# A nanobody against a Photobacterium YafO family toxin

The starting design is a nanobody (VHH) set against a YafO family toxin from a Photobacterium type II toxin-antitoxin system, with all its CDRs in contact.

Target sequence: MPDDIRIISTKPFRDSFTDDVARDSVKESFLEYKTTNNNIQDGWIFGRDVPYHRPNAVLQAEMQHVHLLTVDSYNEDKQQYNNTSDYHLAYCFNDDQSIYCLLDMLTHEDTESMDIMLNLAELAERFKTHF

Starting nanobody: QVQLQESGGGLVQPGGSLRLSCAASGLPFGAFTMGWFRQAPGKEREFVAMITSSGATTDYADSVKGRFTISRDNGKNTVYLQMDSLKPEDTAVYYCAAQRSLRGVPFTEEKIFSWGQGTQVTVSS

Predicted complex (target, then binder):
Amino acid sequence: MPDDIRIISTKPFRDSFTDDVARDSVKESFLEYKTTNNNIQDGWIFGRDVPYHRPNAVLQAEMQHVHLLTVDSYNEDKQQYNNTSDYHLAYCFNDDQSIYCLLDMLTHEDTESMDIMLNLAELAERFKTHF
Amino acid sequence: QVQLQESGGGLVQPGGSLRLSCAASGLPFGAFTMGWFRQAPGKEREFVAMITSSGATTDYADSVKGRFTISRDNGKNTVYLQMDSLKPEDTAVYYCAAQRSLRGVPFTEEKIFSWGQGTQVTVSS
Repeated sequence: MPDDIRIISTKPFRDSFTDDVARDSVKESFLEYKTTNNNIQDGWIFGRDVPYHRPNAVLQAEMQHVHLLTVDSYNEDKQQYNNTSDYHLAYCFNDDQSIYCLLDMLTHEDTESMDIMLNLAELAERFKTHF
Repeated sequence: QVQLQESGGGLVQPGGSLRLSCAASGLPFGAFTMGWFRQAPGKEREFVAMITSSGATTDYADSVKGRFTISRDNGKNTVYLQMDSLKPEDTAVYYCAAQRSLRGVPFTEEKIFSWGQGTQVTVSS
């Protein structure tokens, strides 16, 4: 049974979706990924899950990103790190990993925007200040 | 494997009606905007209709507005296209299409995440 993992989100994450059903699908799959396992037939499957390294502000904010895949794009013969996509969930978490903050949905191209990445780093730092 | 399976096509007289269905598997259906494109012989594939994940927003090509209605049932992972007042110009292969319901990701042929195999609709006397 999942323990007391709490998922919260920012306005950029919520605004990434055209409606709340699409948003909730990502949140529910992410909760399952962090509490049980990374394997549902008709849900999001999570691939590469690593820190962002640039710009330095996102590294300092300890922001992570995880790639979202489906059964067609996920290769069970590869390690999770080697399963990649162009659709990334940016997130961060508190020190004991009891609370996760979903920051935004990004493409690889979006990560080349200084404005996007610096704004998200600011949101991640505010999260870390309060949690 | 992601699968979009259309059904309900066929031959119908002008002024008649058909209902297309597209059953989806292998993707988180609620995370996808669903829709239909069509391709008449010798023509490029064109947009027909789309419906967002919750069903709150729909859009239609001008040529079908008022005659076609798109709907979805997330409990059955199925999207529908009700086609009324059919005209010979509606004759085409109709393709189910899925695209992520993300802001800034258009529902255009070039960006579609997954396609169905197509179902033939023929409107003829």

Numbering is sequential along each chain, with no antibody scheme. The structures and outcomes here are computed predictions that no experiment has checked.

In CDR1, P28, A31 and F32 gather around target W44. In CDR2, S53 and S54 hydrogen-bond to target D19 and rest near target V21. CDR3 runs along target D15 to T18, held by hydrogen bonds from S101 and R103, while L102 lies against target F17, Y87 and M105. At the edge, F113 meets target T70 and framework V2 meets target D72. This design is the current lead as the trials begin.

## CDR2 and CDR3 along target D15 to A22

Trial 1 assesses S53->G + G55->R + S101->K, and the variant is predicted to bind less strongly than the current lead. It has no reliable placement, so its contacts cannot be read. Glycine removes the side chain beside target V21 and A22, and lysine adds bulk where the binder's backbone pairs with target T18. Either could hurt.

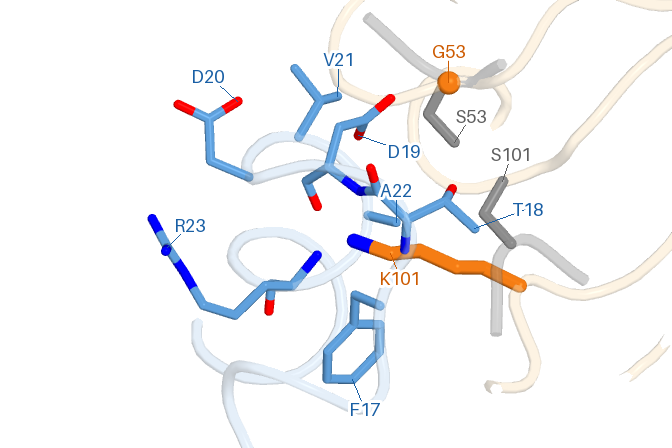
S101->K and S53->G near target T18, D19, V21 and A22, with the variant laid onto the earlier pose (old side chains gray, new ones orange, target residues blue). Throughout, dashed lines are the polar contacts of just the one model drawn; some don't hold up in repeat predictions, and the text doesn't count them.

Checked in silico, trial 2, P28->G + S54->K + R103->H, looks like a downgrade. No dependable pose emerges. The proline ring against target W44, the serine bonding to target D19 and the arginine reaching the backbone of target D15 and F17 all go at once, so the cause cannot be separated.

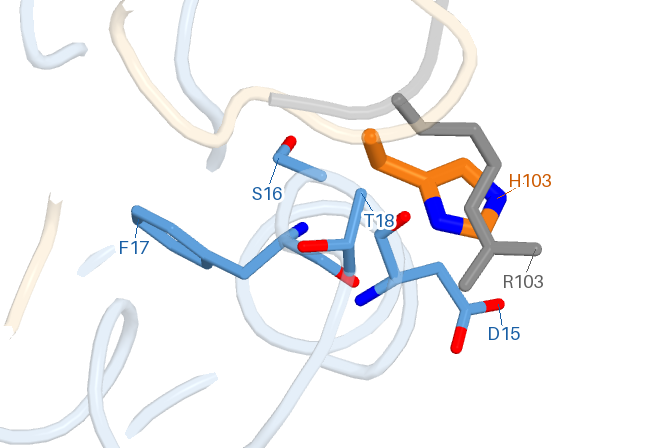
R103->H beside target D15 to T18, with the variant laid onto the earlier pose.

In trial 3, G26->L + R103->K + F113->Y is predicted to enhance affinity. K103 keeps the hydrogen bonds to the backbone of target D15 and S16, and now also rests against target D15. Y113 preserves the contact with target T70 and adds a hydrogen bond, plausibly through its new hydroxyl. L26 gives up a backbone bond to target D42 and only grazes target V71. No mutation can be credited alone, and all are carried into the current lead.

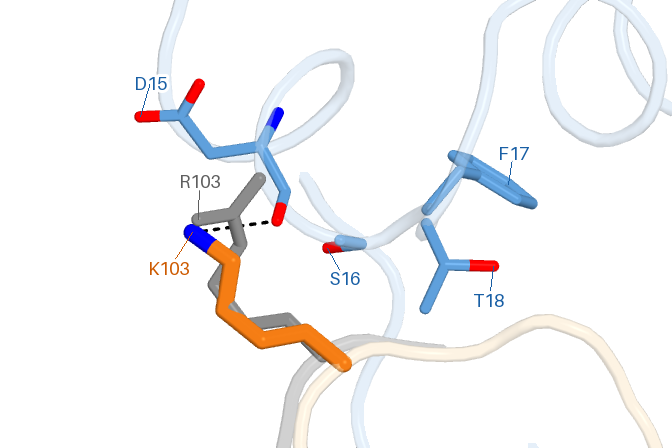
R103->K beside target D15, S16, F17 and T18.

Trial 4, L26->G + K103->R + T108->I, weakens predicted binding. The restored arginine retains only the backbone pairing with target S16, and binder V2 loses its hydrogen bond to target D72. I108, like the threonine before it, makes no lasting contact. This hints that lysine suits position 103 better, although the other mutations cloud the comparison.

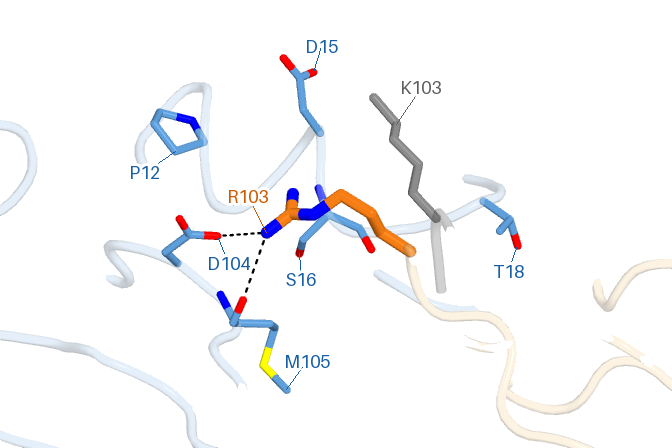
K103->R with target D15, S16, T18 and M105 nearby.

With S54->T + S101->F, trial 5 is expected to bind far less strongly than the current lead. The model cannot settle on a placement. Threonine keeps a hydroxyl but adds a methyl beside target D19, and phenylalanine puts a large ring at the backbone pairing with target T18. Crowding at either site is a reasonable guess.

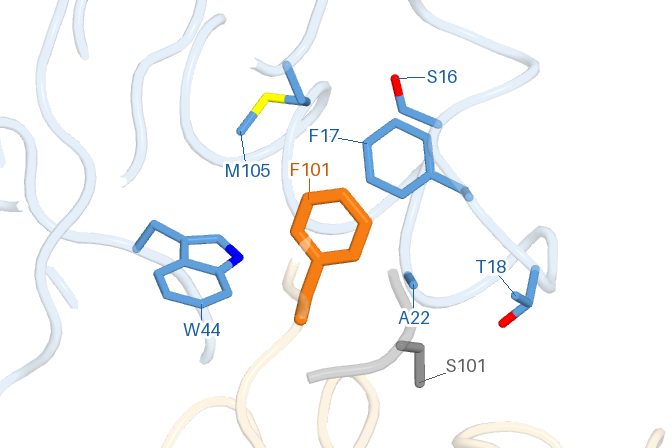
S101->F among target F17, T18, A22 and W44.

Trial 6, L26->E + S54->N + Y113->N, looks like a major downgrade in silico, and its pose is unresolved. Asparagine can donate hydrogen bonds, but may not reproduce serine's short reach to target D19. The aromatic ring against target T70 also disappears, and E26 brings negative charge toward a region containing target D42 and D72.

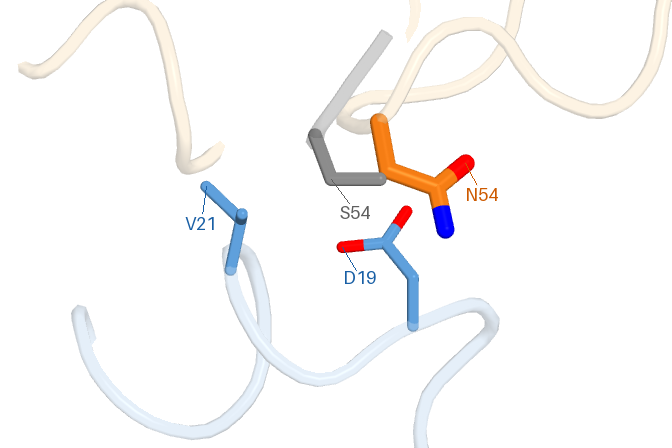
S54->N next to target D19 and V21.

## The aromatic patch and the neighbouring loops

Trial 7, R100->L + V105->S + E109->A, comes out as affinity-enhancing in the prediction. In the current lead, R100 touches target Y87 but has lost target W44; L100 reaches both. A compact hydrophobic side chain probably suits these rings better than a charged one. Binder L102 also gains contact with target S16 and M105, while V2 lets go of target D72. Position 105 remains marginal and 109 stays clear of the target. The set is carried forward together.

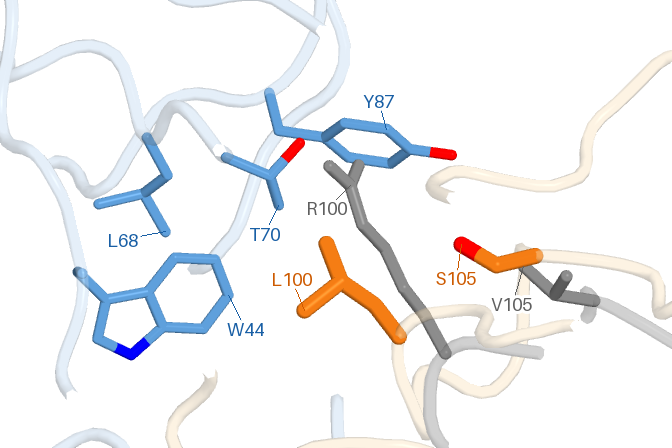
R100->L and V105->S near target W44, L68, T70 and Y87.

In trial 8, T52->G + S53->V + S114->R sharply weakens predicted binding. R114 forms a salt bridge with target D72, but V53 lacks serine's backbone hydrogen bond to target D19 and its contact with target A22. Binder S54 also slips off target V21, and K103 off target F17. A new charge pair at the edge apparently cannot pay for a disturbed CDR2.

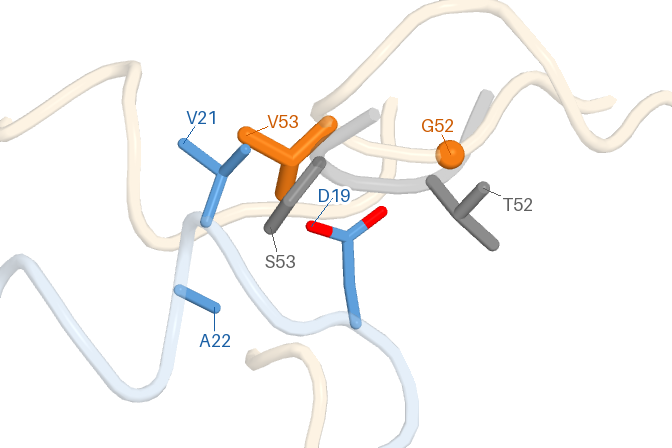
S53->V and T52->G beside target D19, V21 and A22.

Trial 9 tests A31->L + S54->E + Q99->D, which is modelled as binding far less strongly than the current lead. No trustworthy pose results. Glutamate places an acid where serine bonded to the acidic target D19, so repulsion is plausible. Neutral replacements at 54 have also appeared in losing variants, however, so losing serine may matter more than the charge.

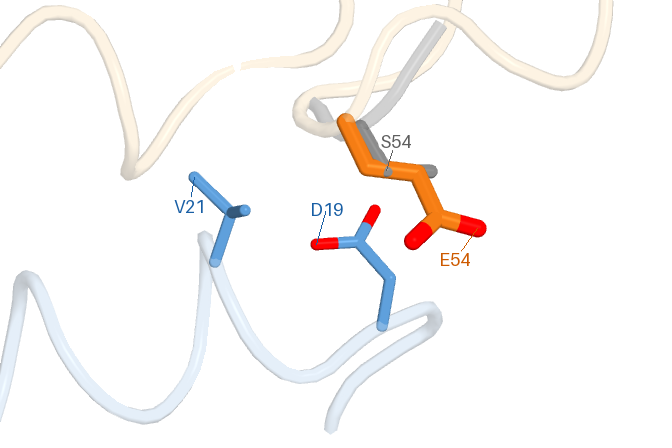
S54->E facing target D19 and V21.

Computationally, S53->Y + S101->W + S114->R in trial 10 looks like a steep downgrade. The binder has no clear placement, so the earlier R114 salt bridge cannot be confirmed. Large aromatics replace small serines that sit close to target T18 and D19, and may keep the loops from approaching.

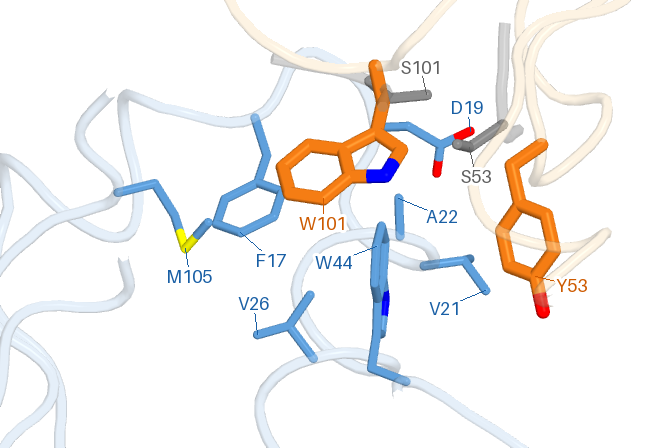
S101->W and S53->Y near target F17, D19, V21, A22 and W44.

Trial 11, P28->W + A31->Q + S54->M, is predicted to be strongly affinity-lowering. The nanobody adopts a different pose. W28 lands on target Y87 and M105, Q31 spreads across target W44, T70 and Y87, and M54 leaves target D19 for target D72 and S73. These contacts belong to another arrangement, so they are not additions to the existing interface.

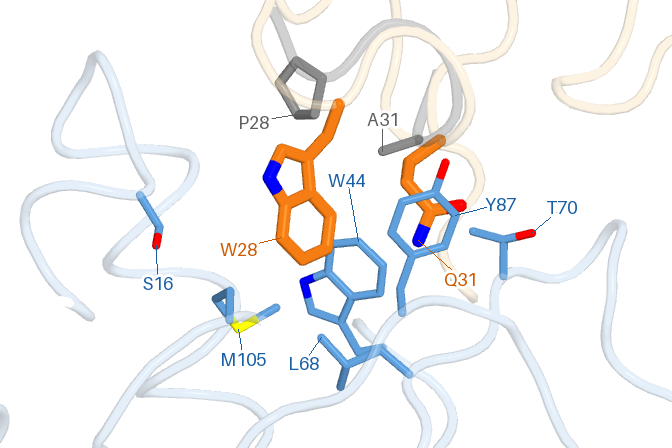
P28->W and A31->Q near target W44, T70, Y87 and M105, with the old binder laid onto the new pose.

In trial 12, S54->M + S101->Q + K103->H greatly weakens computed binding and leaves the pose uncertain. Methionine has no hydroxyl for target D19, and glutamine is longer than the serine at target T18. Histidine is shorter than lysine and usually uncharged, so it may fail to reach the backbone of target D15.

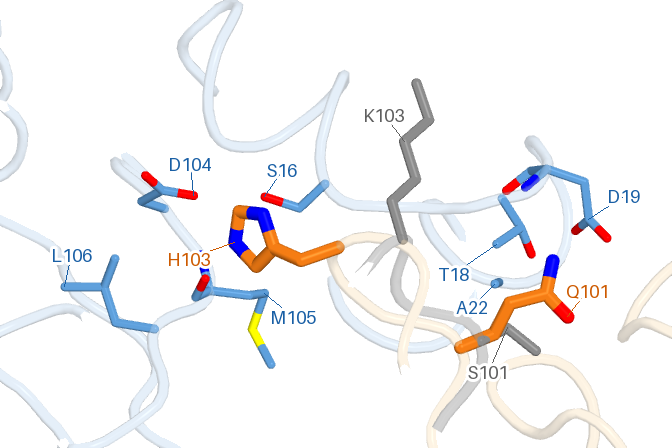
K103->H and S101->Q near target S16, T18, D19 and M105, with the variant laid onto the earlier pose.

## CDR1 and the rim around target W44

Trial 13 assesses A31->R + S101->G, and the variant is expected to bind much less strongly than the current lead. G101 keeps the backbone pairing with target T18 and even gains a bond to it. R31 still touches target W44, but binder P28 no longer does. That loss or glycine's flexibility may contribute, though the contacts do not explain so large a drop.

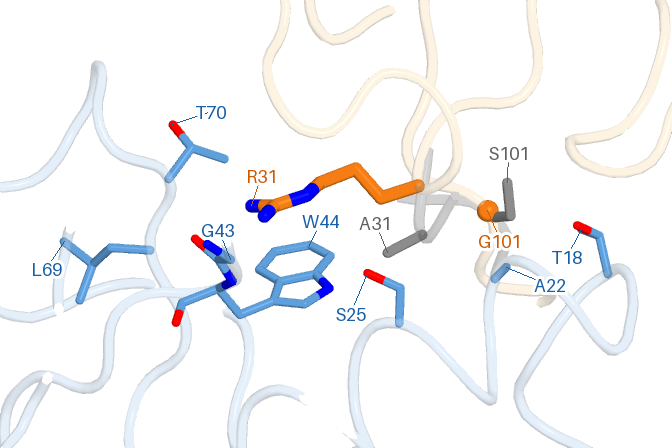
A31->R and S101->G near target T18, A22, S25 and W44.

Checked in silico, L26->R + A56->G in trial 14 looks like an upgrade. The pose shifts, and position 26 trades glancing contact with target D42, G43 and V71 for an equally faint one with target W44. G56 has no steady contact, and binder L100 loses target Y87. The contacts offer no clear reason for the gain. Both mutations join the current lead.

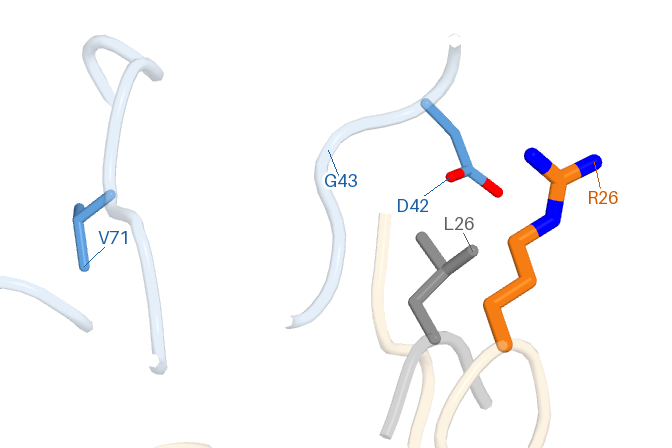
L26->R with target D42, G43 and V71.

Trial 15, R26->Y + F32->L + I112->S, is computed to be affinity-lowering. The pose moves again, with Y26 just brushing target G43, S112 just reaching target D72 and L32 out of contact. Binder Q3 and S114 pick up target V71 and L100 regains target Y87, but Y113 loses target L69. That contact may be worth more than the scattered gains.

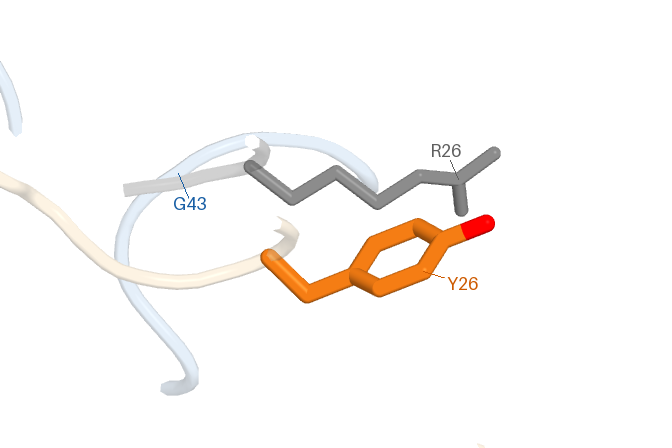
R26->Y near target G43.

In trial 16, L27->Y + A31->N weakens predicted binding. Y27 sits more firmly against target W44 than leucine did, and N31 hydrogen-bonds to target S25 and the backbone of target V26, where alanine made only light contact. The pose also shifts. Burying polar groups costs their bonds to water, which could offset the new contacts, but the cause is unclear.

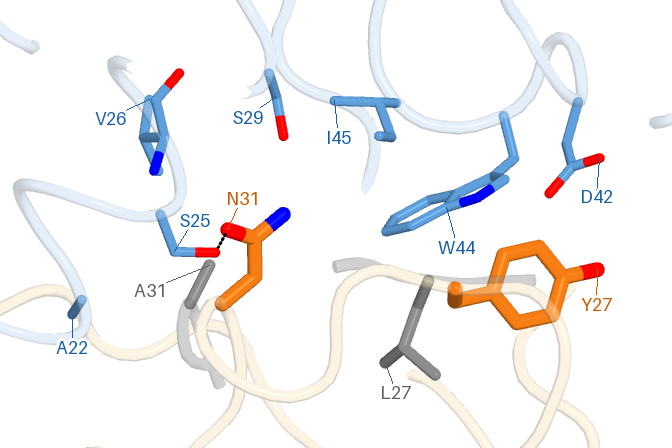
A31->N and L27->Y near target S25, V26 and W44.

With R26->G + A109->E, trial 17 is predicted to bind about as strongly as the current lead, which stays in place. Despite a shifted pose, position 26 still only skims target W44 and 109 remains out of contact. Unless the effects cancel, neither R26 nor A109 contributes much.

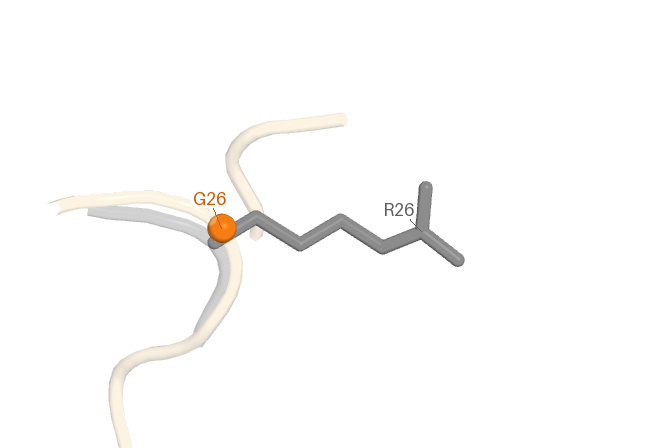
R26->G, with no target residue close enough to be drawn.

Trial 18, P28->I + A31->Y + K103->N, looks like a severe downgrade in silico, with no convincing placement. The rigid proline against target W44 and I45 is gone, and tyrosine adds bulk beside the helix carrying target A22 and S25. Asparagine is probably too short to match lysine's span along target D15 to T18.

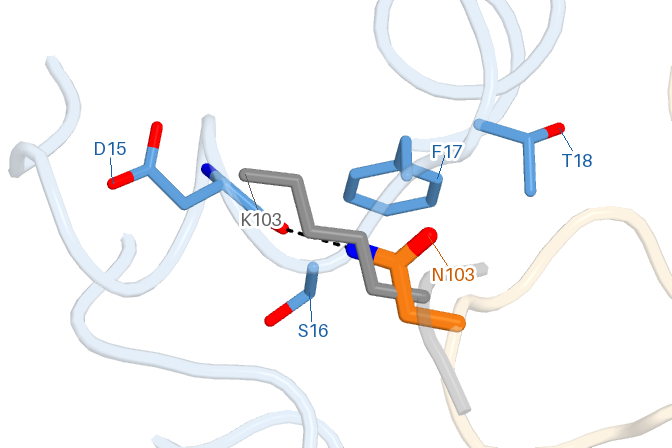
K103->N beside target D15, S16, F17 and T18.

## The whole interface

The best design overall comes from trial 14. Relative to the start it carries G26->R + A56->G + R100->L + R103->K + V105->S + E109->A + F113->Y. Its predicted binding is far better, though confidence in the modelled interface is only moderate.

Final nanobody: QVQLQESGGGLVQPGGSLRLSCAASRLPFGAFTMGWFRQAPGKEREFVAMITSSGGTTDYADSVKGRFTISRDNGKNTVYLQMDSLKPEDTAVYYCAAQLSLKGSPFTAEKIYSWGQGTQVTVSS

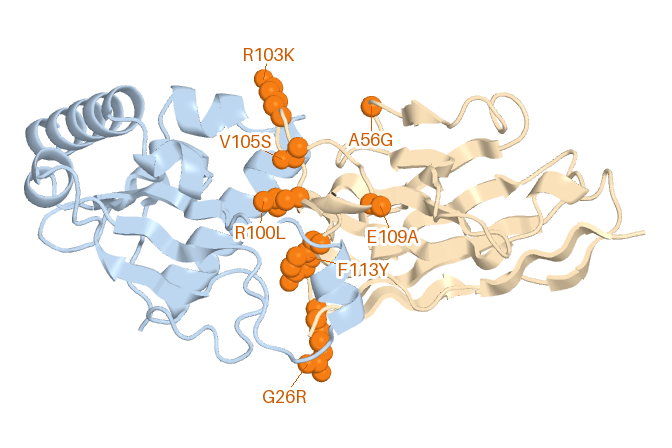
The whole final complex, with the target pale blue, the binder pale orange and side chains that differ from the start as orange spheres.

The predictions favor a binder that follows target D15 to D19 closely. That means small serines at 53 and 54, with S54 bonding to target D19, and S101 pairing its backbone with target T18. Position 103 does best as a long, flexible lysine reaching the backbone of target D15.

The preferred hydrophobic contacts are L102 against target F17, Y87 and M105, and P28 against target W44 and I45. Y113 supplies a ring against target L69 and V71 and, in the final pose, a hydrogen bond to the backbone of target W44. Leucine at 100 belongs to an improving set but is not a main final contact, while positions 26 and 109 appear more forgiving.

The predictions argue against enlarging A31 or replacing P28, S53, S54 or S101, even with glycine. Every variant that did so fared worse, although each also carried other mutations. Extra hydrogen bonds or a salt bridge at the rim are not favored when they come with a disturbed fit of these loops.